Engineer: The binder covers a patch of Clostridium thiamine diphosphokinase made of a short acidic helix, its flanking loops and a strand.

The target sequence is: MRGIVILGGDAPSLKLLKKYITDDTIIIAADSGGDCLYRYNILPTYLVGDLDSISQEALEFFMEGININVYPREKDETDGHIAVELALKSNCSEIYIFGAIGERMDHVLANIGLLKIILEFGVKGYIVDENNLIFLMKESGEIEYKKDKRLSFTAFGDTVKGLSIIGAKYPLESYDLKFGDSRTVSNEFLDKNVTVKFSSGTLLVMITFDKK

The starting minibinder, 94 residues long, is: MRRRSREERERRIEELLEELAEALPPRRREKFERLIKLLKRLMERLEESGGDEERRRQLRERIRIVLKLMRRTVRGVRKPIIDEAVREVEELIR

Computed backbone of the complex, before any changes:
């Protein structure tokens, strides 16, 4: 099962969102994250939060919906945290988070932290918008080729030990990567998948391109 | 001590909500009146829901969210009246 979480930052376009919807998808909207779904005539499976920032029109439409489960805020957790926990409880094997990027960097940083929660449950977690695909890796693996996109790495918390980057424009061999090291920023795909190998730590991967 | 009929309680709620709306400035009043309509629709659906306990639970939760939004909309205005209205609604949806 795929989980789609839509937070209150920059809304995904319909075109982008449709790329991620499958026959086996649940959609969880957090507060104003429901506004784009209303505009697109897409019903969420779950609506999360106190619903004080969603538009009045979307509120009225969704609150009368038969098959929408509404989850109010019961703790001091963010709406994003509640939405991710709900996706995990729903046995999602992969979770895509939209609306996680916006003008407030404190929100963006908190939302990147949601990827750690997903990773700790052994689930694949991604932050997606028009210009960004962001995820964590706790083990060696491959990153799928993306034509004309930049590929950046940093350590998420602890040092990433023994990092090798194979098949990218700027390769590395057995390098201990610390947070803040600029050596791994703005790498590039060549014409194939990129392999990363490391012995410990958590790698933050960011695939980006220029705004349109 | 005589219990209010459902109709009497509903009438009291309407009186309280109308009084609150009249005390609000125009922008807050417009929002509050839309919330009143939403509250009425949800309560009607709850009354019409048969023995579907999960649907009834979901409707009660939605009503409580609307009541919270109503409290926020009237913040700083006639607190005892909104408190009474919320109590009366809670009794109807119990």
């Amino acid at each position: 099962m795929r989980g789609i979480v839509i937070l209150g930052g920059d809304a995904p376009s319909l075109k982008l969102l449709k790329k991620y919807i499958t026959d086996d998808t649940i959609i969880i909207a957090a507060d104003s994250g429901g506004d784009c779904l209303y505009r697109y005539n897409i019903l969420p499976t779950y609506l999360v939060g106190d619903l004080d920032s969603i538009s009045q029109e979307a509120l009225e439409f969704f609150m009368e919906g038969i098959n929408i489960n509404v989850y109010p805020r019961e703790k001091d957790e963010t709406d994003g945290h509640i939405a991710v926990e709900l996706a995990l409880k729903s046995n999602c094997s992969e979770i895509y988070i939209f609306g996680a990027i916006g003008e407030r960097m404190d929100h963006v940083l908190a939302n990147i932290g949601l990827l750690k929660i997903i990773l700790e449950f052994g689930v694949k977690g991604y932050i997606v918008d028009e210009n960004n695909l962001i995820f964590l890796m706790k083990e060696s693996g491959e990153i799928e080729y993306k034509k004309d996109k930049r590929l950046s790495f940093t350590a998420f918390g602890d040092t990433v030990k023994g990092l090798s980057i194979i098949g990218a424009k700027y390769p590395l061999e057995s390098y201990d990567l610390k947070f803040g090291d600029s050596r791994t920023v703005s790498n590039e795909f060549l014409d194939k998948n990129v392999t990363v190998k490391f012995s410990s730590g958590t790698l933050l991967v960011m695939i980006t391109f220029d705004k349109k | 001590m005589r219990r209010r009929s459902r109709e009497e309680r509903e009438r009291r709620i309407e009186e309280l909500l109308e009084e609150l709306a009249e005390a609000l400035p125009p922008r807050r009043r417009e929002k509050f009146e839309r919330l009143i309509k939403l509250l009425k629709r949800l309560m009607e659906r709850l009354e019409e829901s048969g023995g579907d306990e999960e649907r009834r639970r979901q409707l009660r939760e939605r009503i409580r969210i609307v009541l919270k939004l109503m409290r926020r909309t009237v913040r700083g205005v006639r607190k005892p009246i909104i408190d009474e209205a919320v109590r009366e609604v809670e009794e109807l949806i119990r």

How do they meet?

Analyst: The binder's second helix lies against the target's helix, while its third reaches the loops and strand. All structures and binding outcomes here are computed predictions, not experimental measurements. Each design is compared with the best so far, the parent sequence.

Engineer: With p.Lys31Arg/p.Leu69Arg/p.Arg78Pro in the binder, is binding tightened or loosened?

Analyst: Tightened, by the look of the prediction. Leu69 rests against target Asp52 and Leu59; Arg69 keeps the Leu59 contact and hydrogen-bonds to the backbone of target Leu51, Asp52 and Ile54. Arginine offers several donors, which suits a loop's exposed carbonyls. Where Lys31 only grazes target Gln56, Arg31 hydrogen-bonds to it and pairs with target Glu57. Position 78 makes no lasting contact. The credit cannot be divided, and all three changes enter the parent sequence.

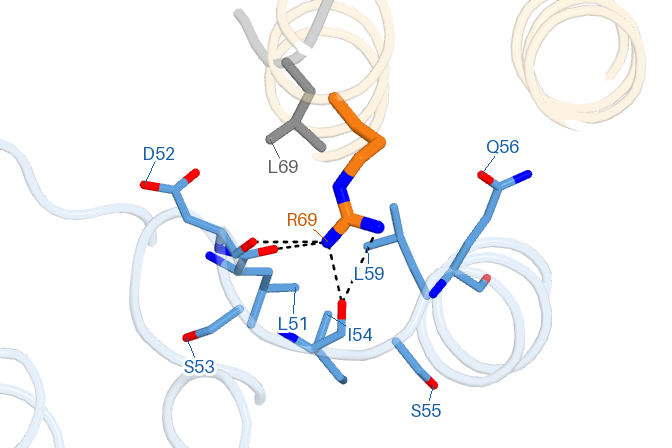
The p.Leu69Arg change, old side chain gray and new orange, with target residues including Leu51, Asp52 and Ile54 in blue. Throughout, dashed lines are the polar contacts of just the one model drawn; a bond that most other predictions lack is treated as absent in the text.

Engineer: Does p.Arg31Leu/p.Leu38Arg/p.Arg69Gln weaken binding?

Analyst: Yes, predicted binding falls sharply. No reliable placement emerges, so the new contacts are unknown. The design removes both recently gained arginines and puts a charge where Leu38 sits against target Glu60, Met63 and Glu64. Any of these could hurt.

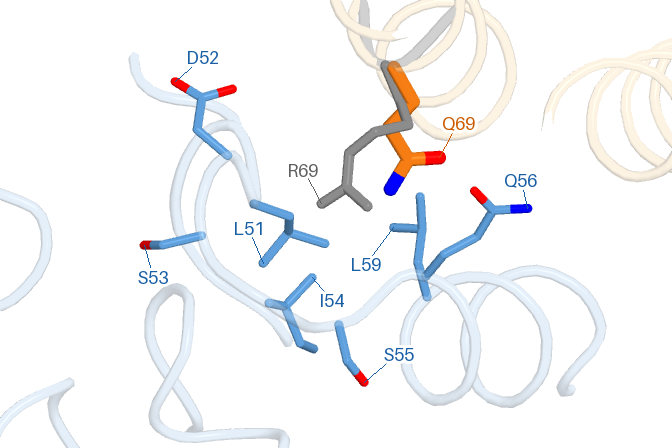
The p.Arg69Gln change, overlaid on the parent pose near target Leu51, Asp52 and Ile54.

Engineer: Does p.Leu35Pro/p.Leu38Ser/p.Gln58Glu make this binder stickier?

Analyst: No, much less sticky in the model, with no dependable pose. Proline probably disrupts the second helix where Leu35 touches target Gln56, and serine offers little of Leu38's nonpolar surface. Glutamate also lacks the amide donor that Gln58 may use to bond to target Val70's backbone.

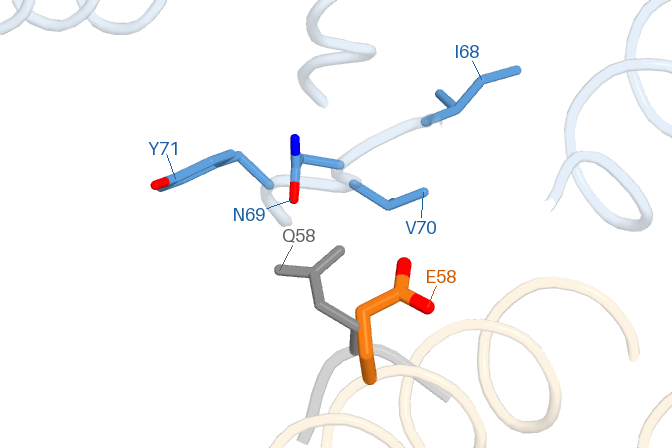
The p.Gln58Glu change beside target Asn69 and Val70.

Engineer: What's the binding verdict on p.Glu61Ile/p.Arg62Lys/p.Lys68Arg?

Analyst: Favorable: stronger predicted binding. Glu61 touches only target Pro72, whereas Ile61 also covers Val70, plausibly a better match for that nonpolar pair. Lys62 keeps Arg62's hydrogen bonds to the backbone of target Gly65 and Ile68, though not Met63. Arg68 trades a salt bridge with target Asp50 for a backbone hydrogen bond and still pairs with Asp52. These changes join the parent sequence together.

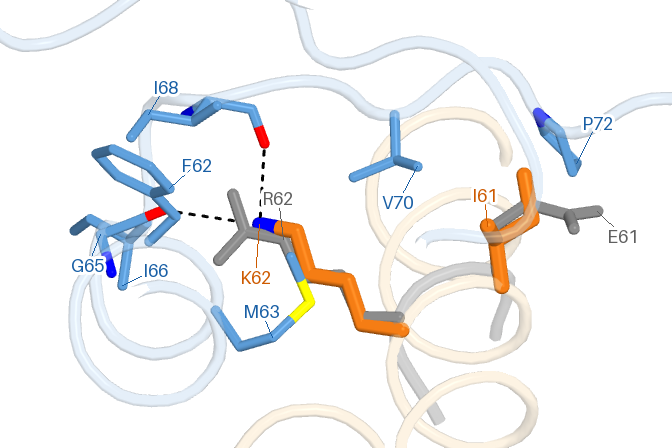
The p.Arg62Lys/p.Glu61Ile changes near target Gly65, Ile68, Val70 and Pro72.

Engineer: Would p.Ala23Leu/p.Arg72Lys/p.Ile82Phe be a step backward?

Analyst: No, the prediction is more like standing still. Lys72 replaces a hydrogen bond to target Asp52's backbone with a salt bridge to its side chain, perhaps an even trade. Binder positions 23 and 82 have no persistent target contact. The parent sequence stays.

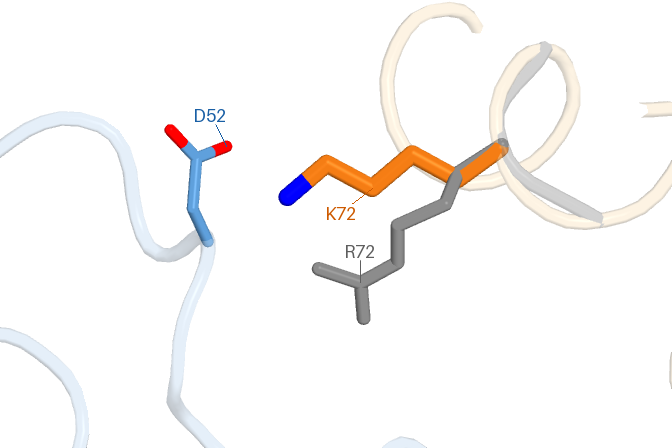
The p.Arg72Lys change beside target Asp52.

Engineer: Does p.Arg31Lys/p.Leu38Trp/p.Lys62Val tighten or loosen the hold?

Analyst: It loosens the modelled hold greatly, and the binder shifts. Trp38 meets target Gln56, Leu59 and Glu60, leaving Met63 and Glu64, so its bulk may force the move. Val62 still touches target Met63 but loses lysine's backbone bonds, while Lys31 lets go of target Gln56 and Glu57.

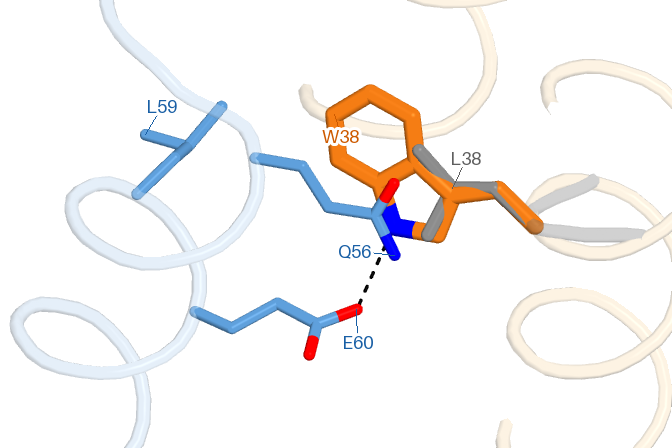
The p.Leu38Trp change near target Gln56, Leu59 and Glu60, with the old binder overlaid on the new pose.

Engineer: Does p.Leu38Val/p.Ile61Leu/p.Asp83Asn weaken binding?

Analyst: No, computed binding looks unaffected. The smaller Val38 loses target Met63, but binder Leu42, Ile65 and Val66 now touch it, possibly compensating. Leu61 covers target Val70 and Pro72 as isoleucine does, and position 83 stays out of the interface. Nothing carries forward.

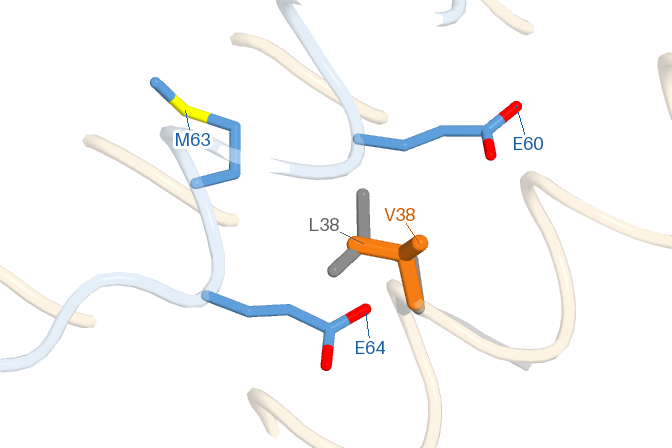
The p.Leu38Val change near target Glu60, Met63 and Glu64.

Engineer: Is the binder stickier with p.Leu38Arg/p.Gln58Tyr/p.Arg72Trp?

Analyst: No, it is predicted to be far less sticky, and its placement is uncertain. Arg38 again accompanies a large loss, hinting that charge suits the spot by target Met63 poorly. But bulky rings also replace residues that bond to the backbone of target Val70 and Asp52, so the cause remains open.

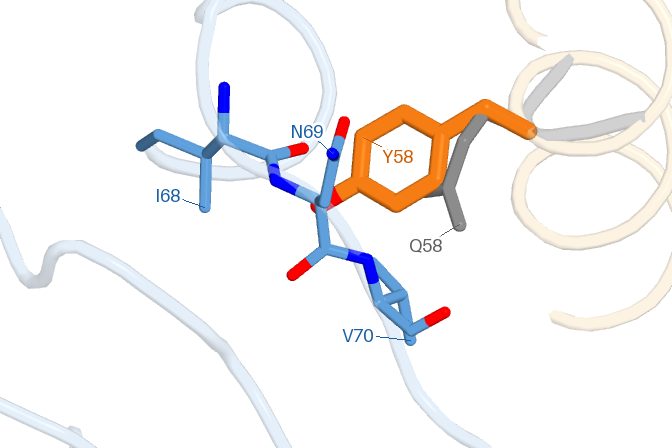
The p.Gln58Tyr change, overlaid on the parent pose near target Ile68, Asn69 and Val70.

Engineer: What's the verdict on p.Arg34Lys/p.Arg41Phe/p.Glu54Leu?

Analyst: Indifferent: no real change in expected binding, so the parent sequence stands. Lys34 touches target Glu60 but loses the salt bridges to it and Glu57. Phe41 gives up the bridge to target Glu64 while lying against it and Ile66. Leu54 loses a faint contact with target Asn69. Those salt bridges may be worth little, as is common where water competes, or the new packing may offset them.

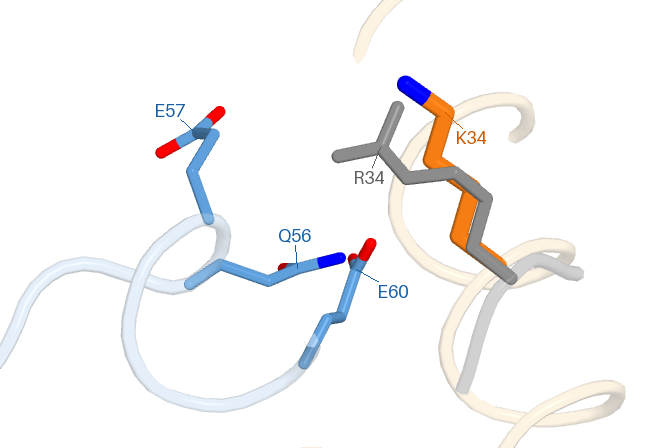
The p.Arg34Lys change near target Gln56, Glu57 and Glu60.

Engineer: Would p.Arg34Leu/p.Arg68Asn/p.Arg69Ala set the binder back?

Analyst: Yes, predicted binding worsens greatly, and the pose moves. Asn68 and Ala69 lose the arginines' bonds to the target loop from Asp50 to Ile54, and binder Arg72 loses its bond there too. Leu34 leaves the target's glutamates and merely brushes the stretch from Val70 to Pro72. Releasing the loop seems the likeliest cause.

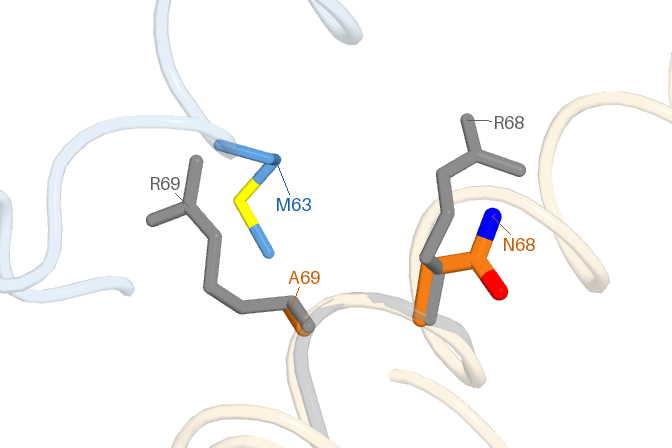
The p.Arg69Ala/p.Arg68Asn changes with target Met63, the old binder overlaid on the new pose.

Engineer: With p.Leu35Val/p.Leu38Met/p.Arg72Leu, is binding tighter or looser?

Analyst: Looser, according to the model. Val35 hardly reaches target Gln56, Met38 exchanges target Glu64 for Leu59, and Leu72 loses the hydrogen bond to target Asp52. Thinner packing and a missing donor at the acidic loop could both contribute.

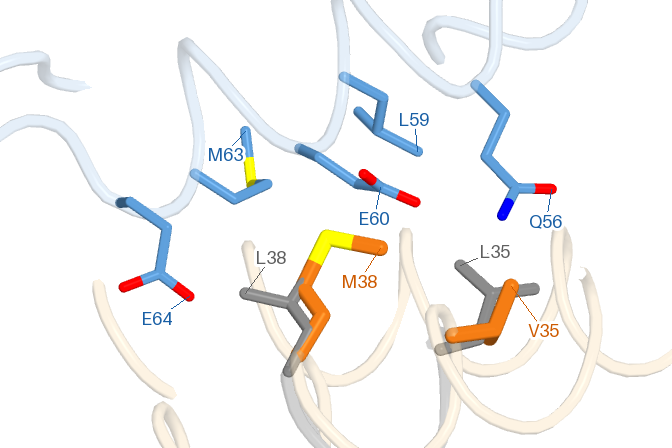
The p.Leu38Met/p.Leu35Val changes near target Gln56, Leu59 and Met63.

Engineer: Does p.Arg34Tyr/p.Leu35Phe/p.Glu54Leu weaken binding?

Analyst: Yes, by a large predicted margin. Tyr34 touches target Glu60 without arginine's salt bridges, Phe35 adds target Leu59 to its Gln56 contact, and Leu54 makes no stable contact. Lys34 loses the same bridges in a design that holds level, so the contacts don't explain this drop.

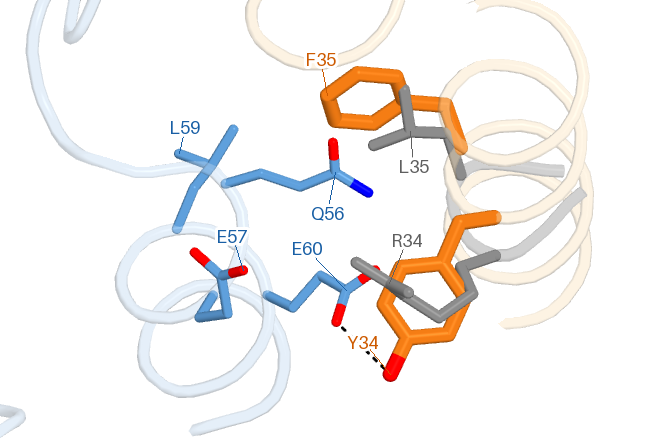
The p.Arg34Tyr/p.Leu35Phe changes near target Gln56, Glu57, Leu59 and Glu60.

Engineer: Does p.Leu35Met/p.Gln58Asn/p.Lys62Met make it stickier?

Analyst: No, less sticky in the prediction. Met35 still touches target Gln56, and Asn58 bonds to the backbone of target Ile68 as well as Val70. Met62 preserves lysine's packing against target Met63 and Val70 but cannot donate hydrogen bonds to Gly65 and Ile68. That suggests lysine's charged tip matters, although it is not changed alone.

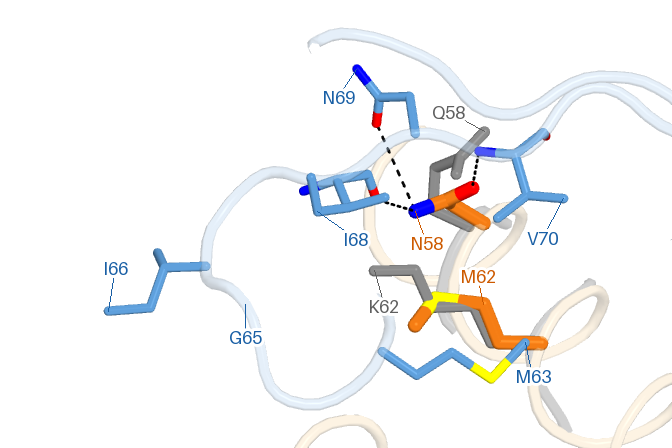
The p.Lys62Met/p.Gln58Asn changes near target Gly65, Ile68 and Val70.

Engineer: What's the binding verdict on p.Arg31Lys/p.Leu35Phe/p.Arg41His?

Analyst: Indifferent: computed binding is about the same, and the parent sequence stays. Lys31 retains a backbone hydrogen bond with target Gln56 but loses Glu57, and His41 touches target Glu64 without a salt bridge. Phe35 rests on target Gln56 as leucine does. Its tolerance here suggests that the earlier loss involves Tyr34, or the two rings together.

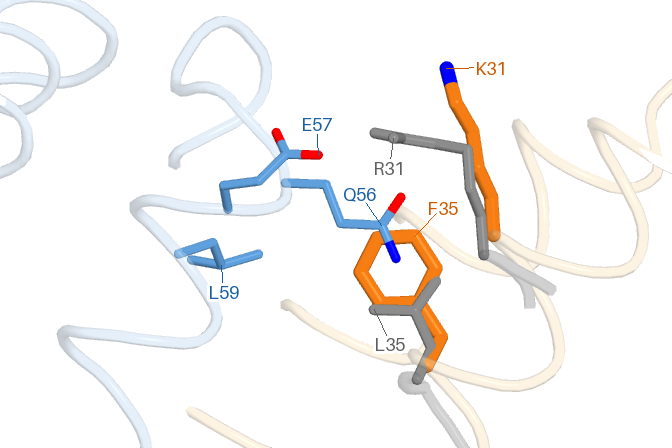
The p.Arg31Lys/p.Leu35Phe changes near target Gln56, Glu57 and Leu59.

Engineer: Would p.Leu38Met/p.Lys62Glu/p.Arg68Leu be a step backward?

Analyst: Yes, a long one for predicted binding, with no trustworthy pose. Judging from the parent's contacts, Glu62 would point a negative charge at the carbonyls of target Gly65 and Ile68, and Leu68 could not replace arginine's polar bonds to target Asp50 and Asp52. Met38's share is unclear.

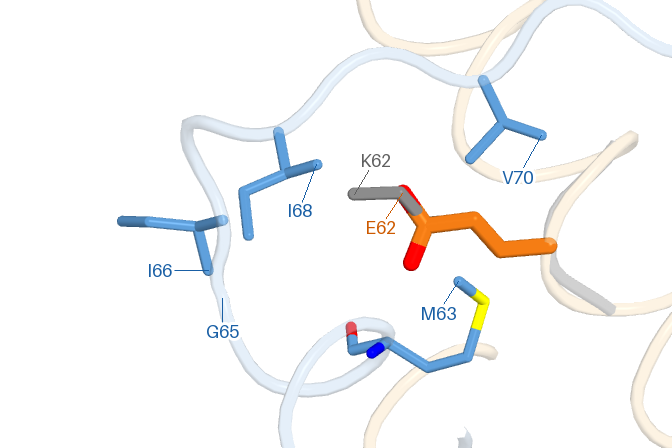
The p.Lys62Glu change, overlaid on the parent pose near target Met63, Gly65 and Ile68.

Engineer: With p.Gln58His/p.Lys62Glu/p.Arg69Met, is binding tightened or loosened?

Analyst: Greatly loosened, as modelled. All three still touch the target: His58 at Tyr71, Glu62 at Met63 and Val70, and Met69 at Gln56 and Leu59. Yet each loses its predecessor's hydrogen bonding to the target backbone, which packing apparently cannot replace.

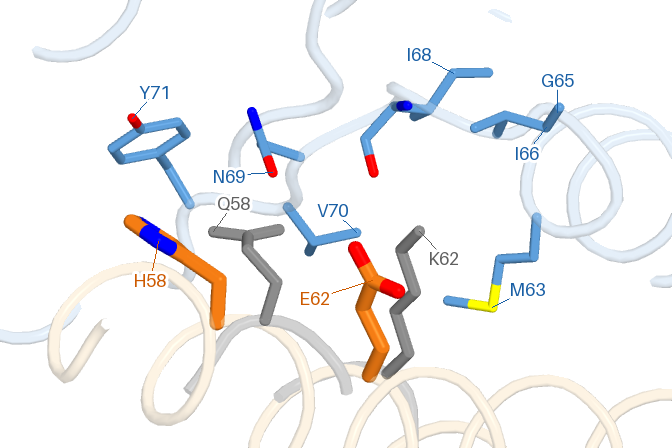
The p.Lys62Glu/p.Gln58His changes near target Met63, Val70 and Tyr71.

Engineer: Which design comes out best overall?

Analyst: The one carrying p.Lys31Arg/p.Glu61Ile/p.Arg62Lys/p.Lys68Arg/p.Leu69Arg/p.Arg78Pro. It is predicted to bind far better than the start, with a confidently modelled interface.

Its sequence is: MRRRSREERERRIEELLEELAEALPPRRRERFERLIKLLKRLMERLEESGGDEERRRQLRIKIRIVLRRMRRTVRGVPKPIIDEAVREVEELIR

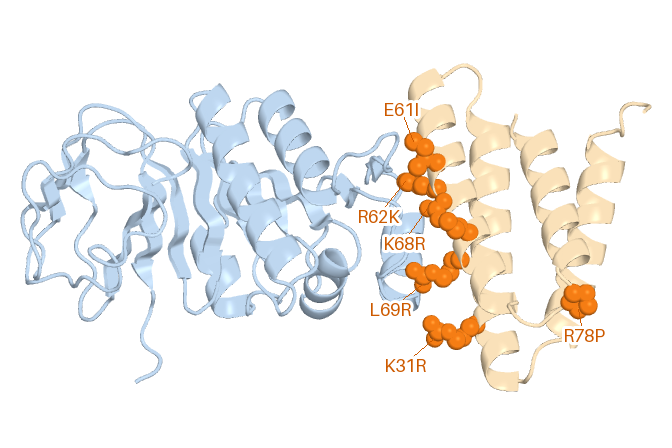
The final complex, target pale blue and binder pale orange, with side chains that differ from the start as orange spheres.

Engineer: What does this target want from a binder?

Analyst: The predictions favor hydrogen-bond donors that reach its exposed backbone. Binder Arg68, Arg69 and Arg72 hold the acidic loop from target Asp50 to Ile54, with lysine also tolerated at 72. Binder Lys62 engages target Gly65 and Ile68, and binder Gln58 engages target Val70.

They also favor moderately sized nonpolar side chains: leucine or valine at binder position 38 against the target helix, and isoleucine or leucine at 61 over target Val70 and Pro72, supported by binder Leu35 and Ile65. Binder Arg31, Arg34 and Arg41 complement the target's glutamates, though their salt bridges look more replaceable.

Because the changes come in groups, the warnings are inferences. The predictions disfavor acidic or nonpolar residues at binder position 62, stripping the loop's donors, arginine or tryptophan at 38, paired aromatics at 34 and 35, and proline in the middle of the second helix.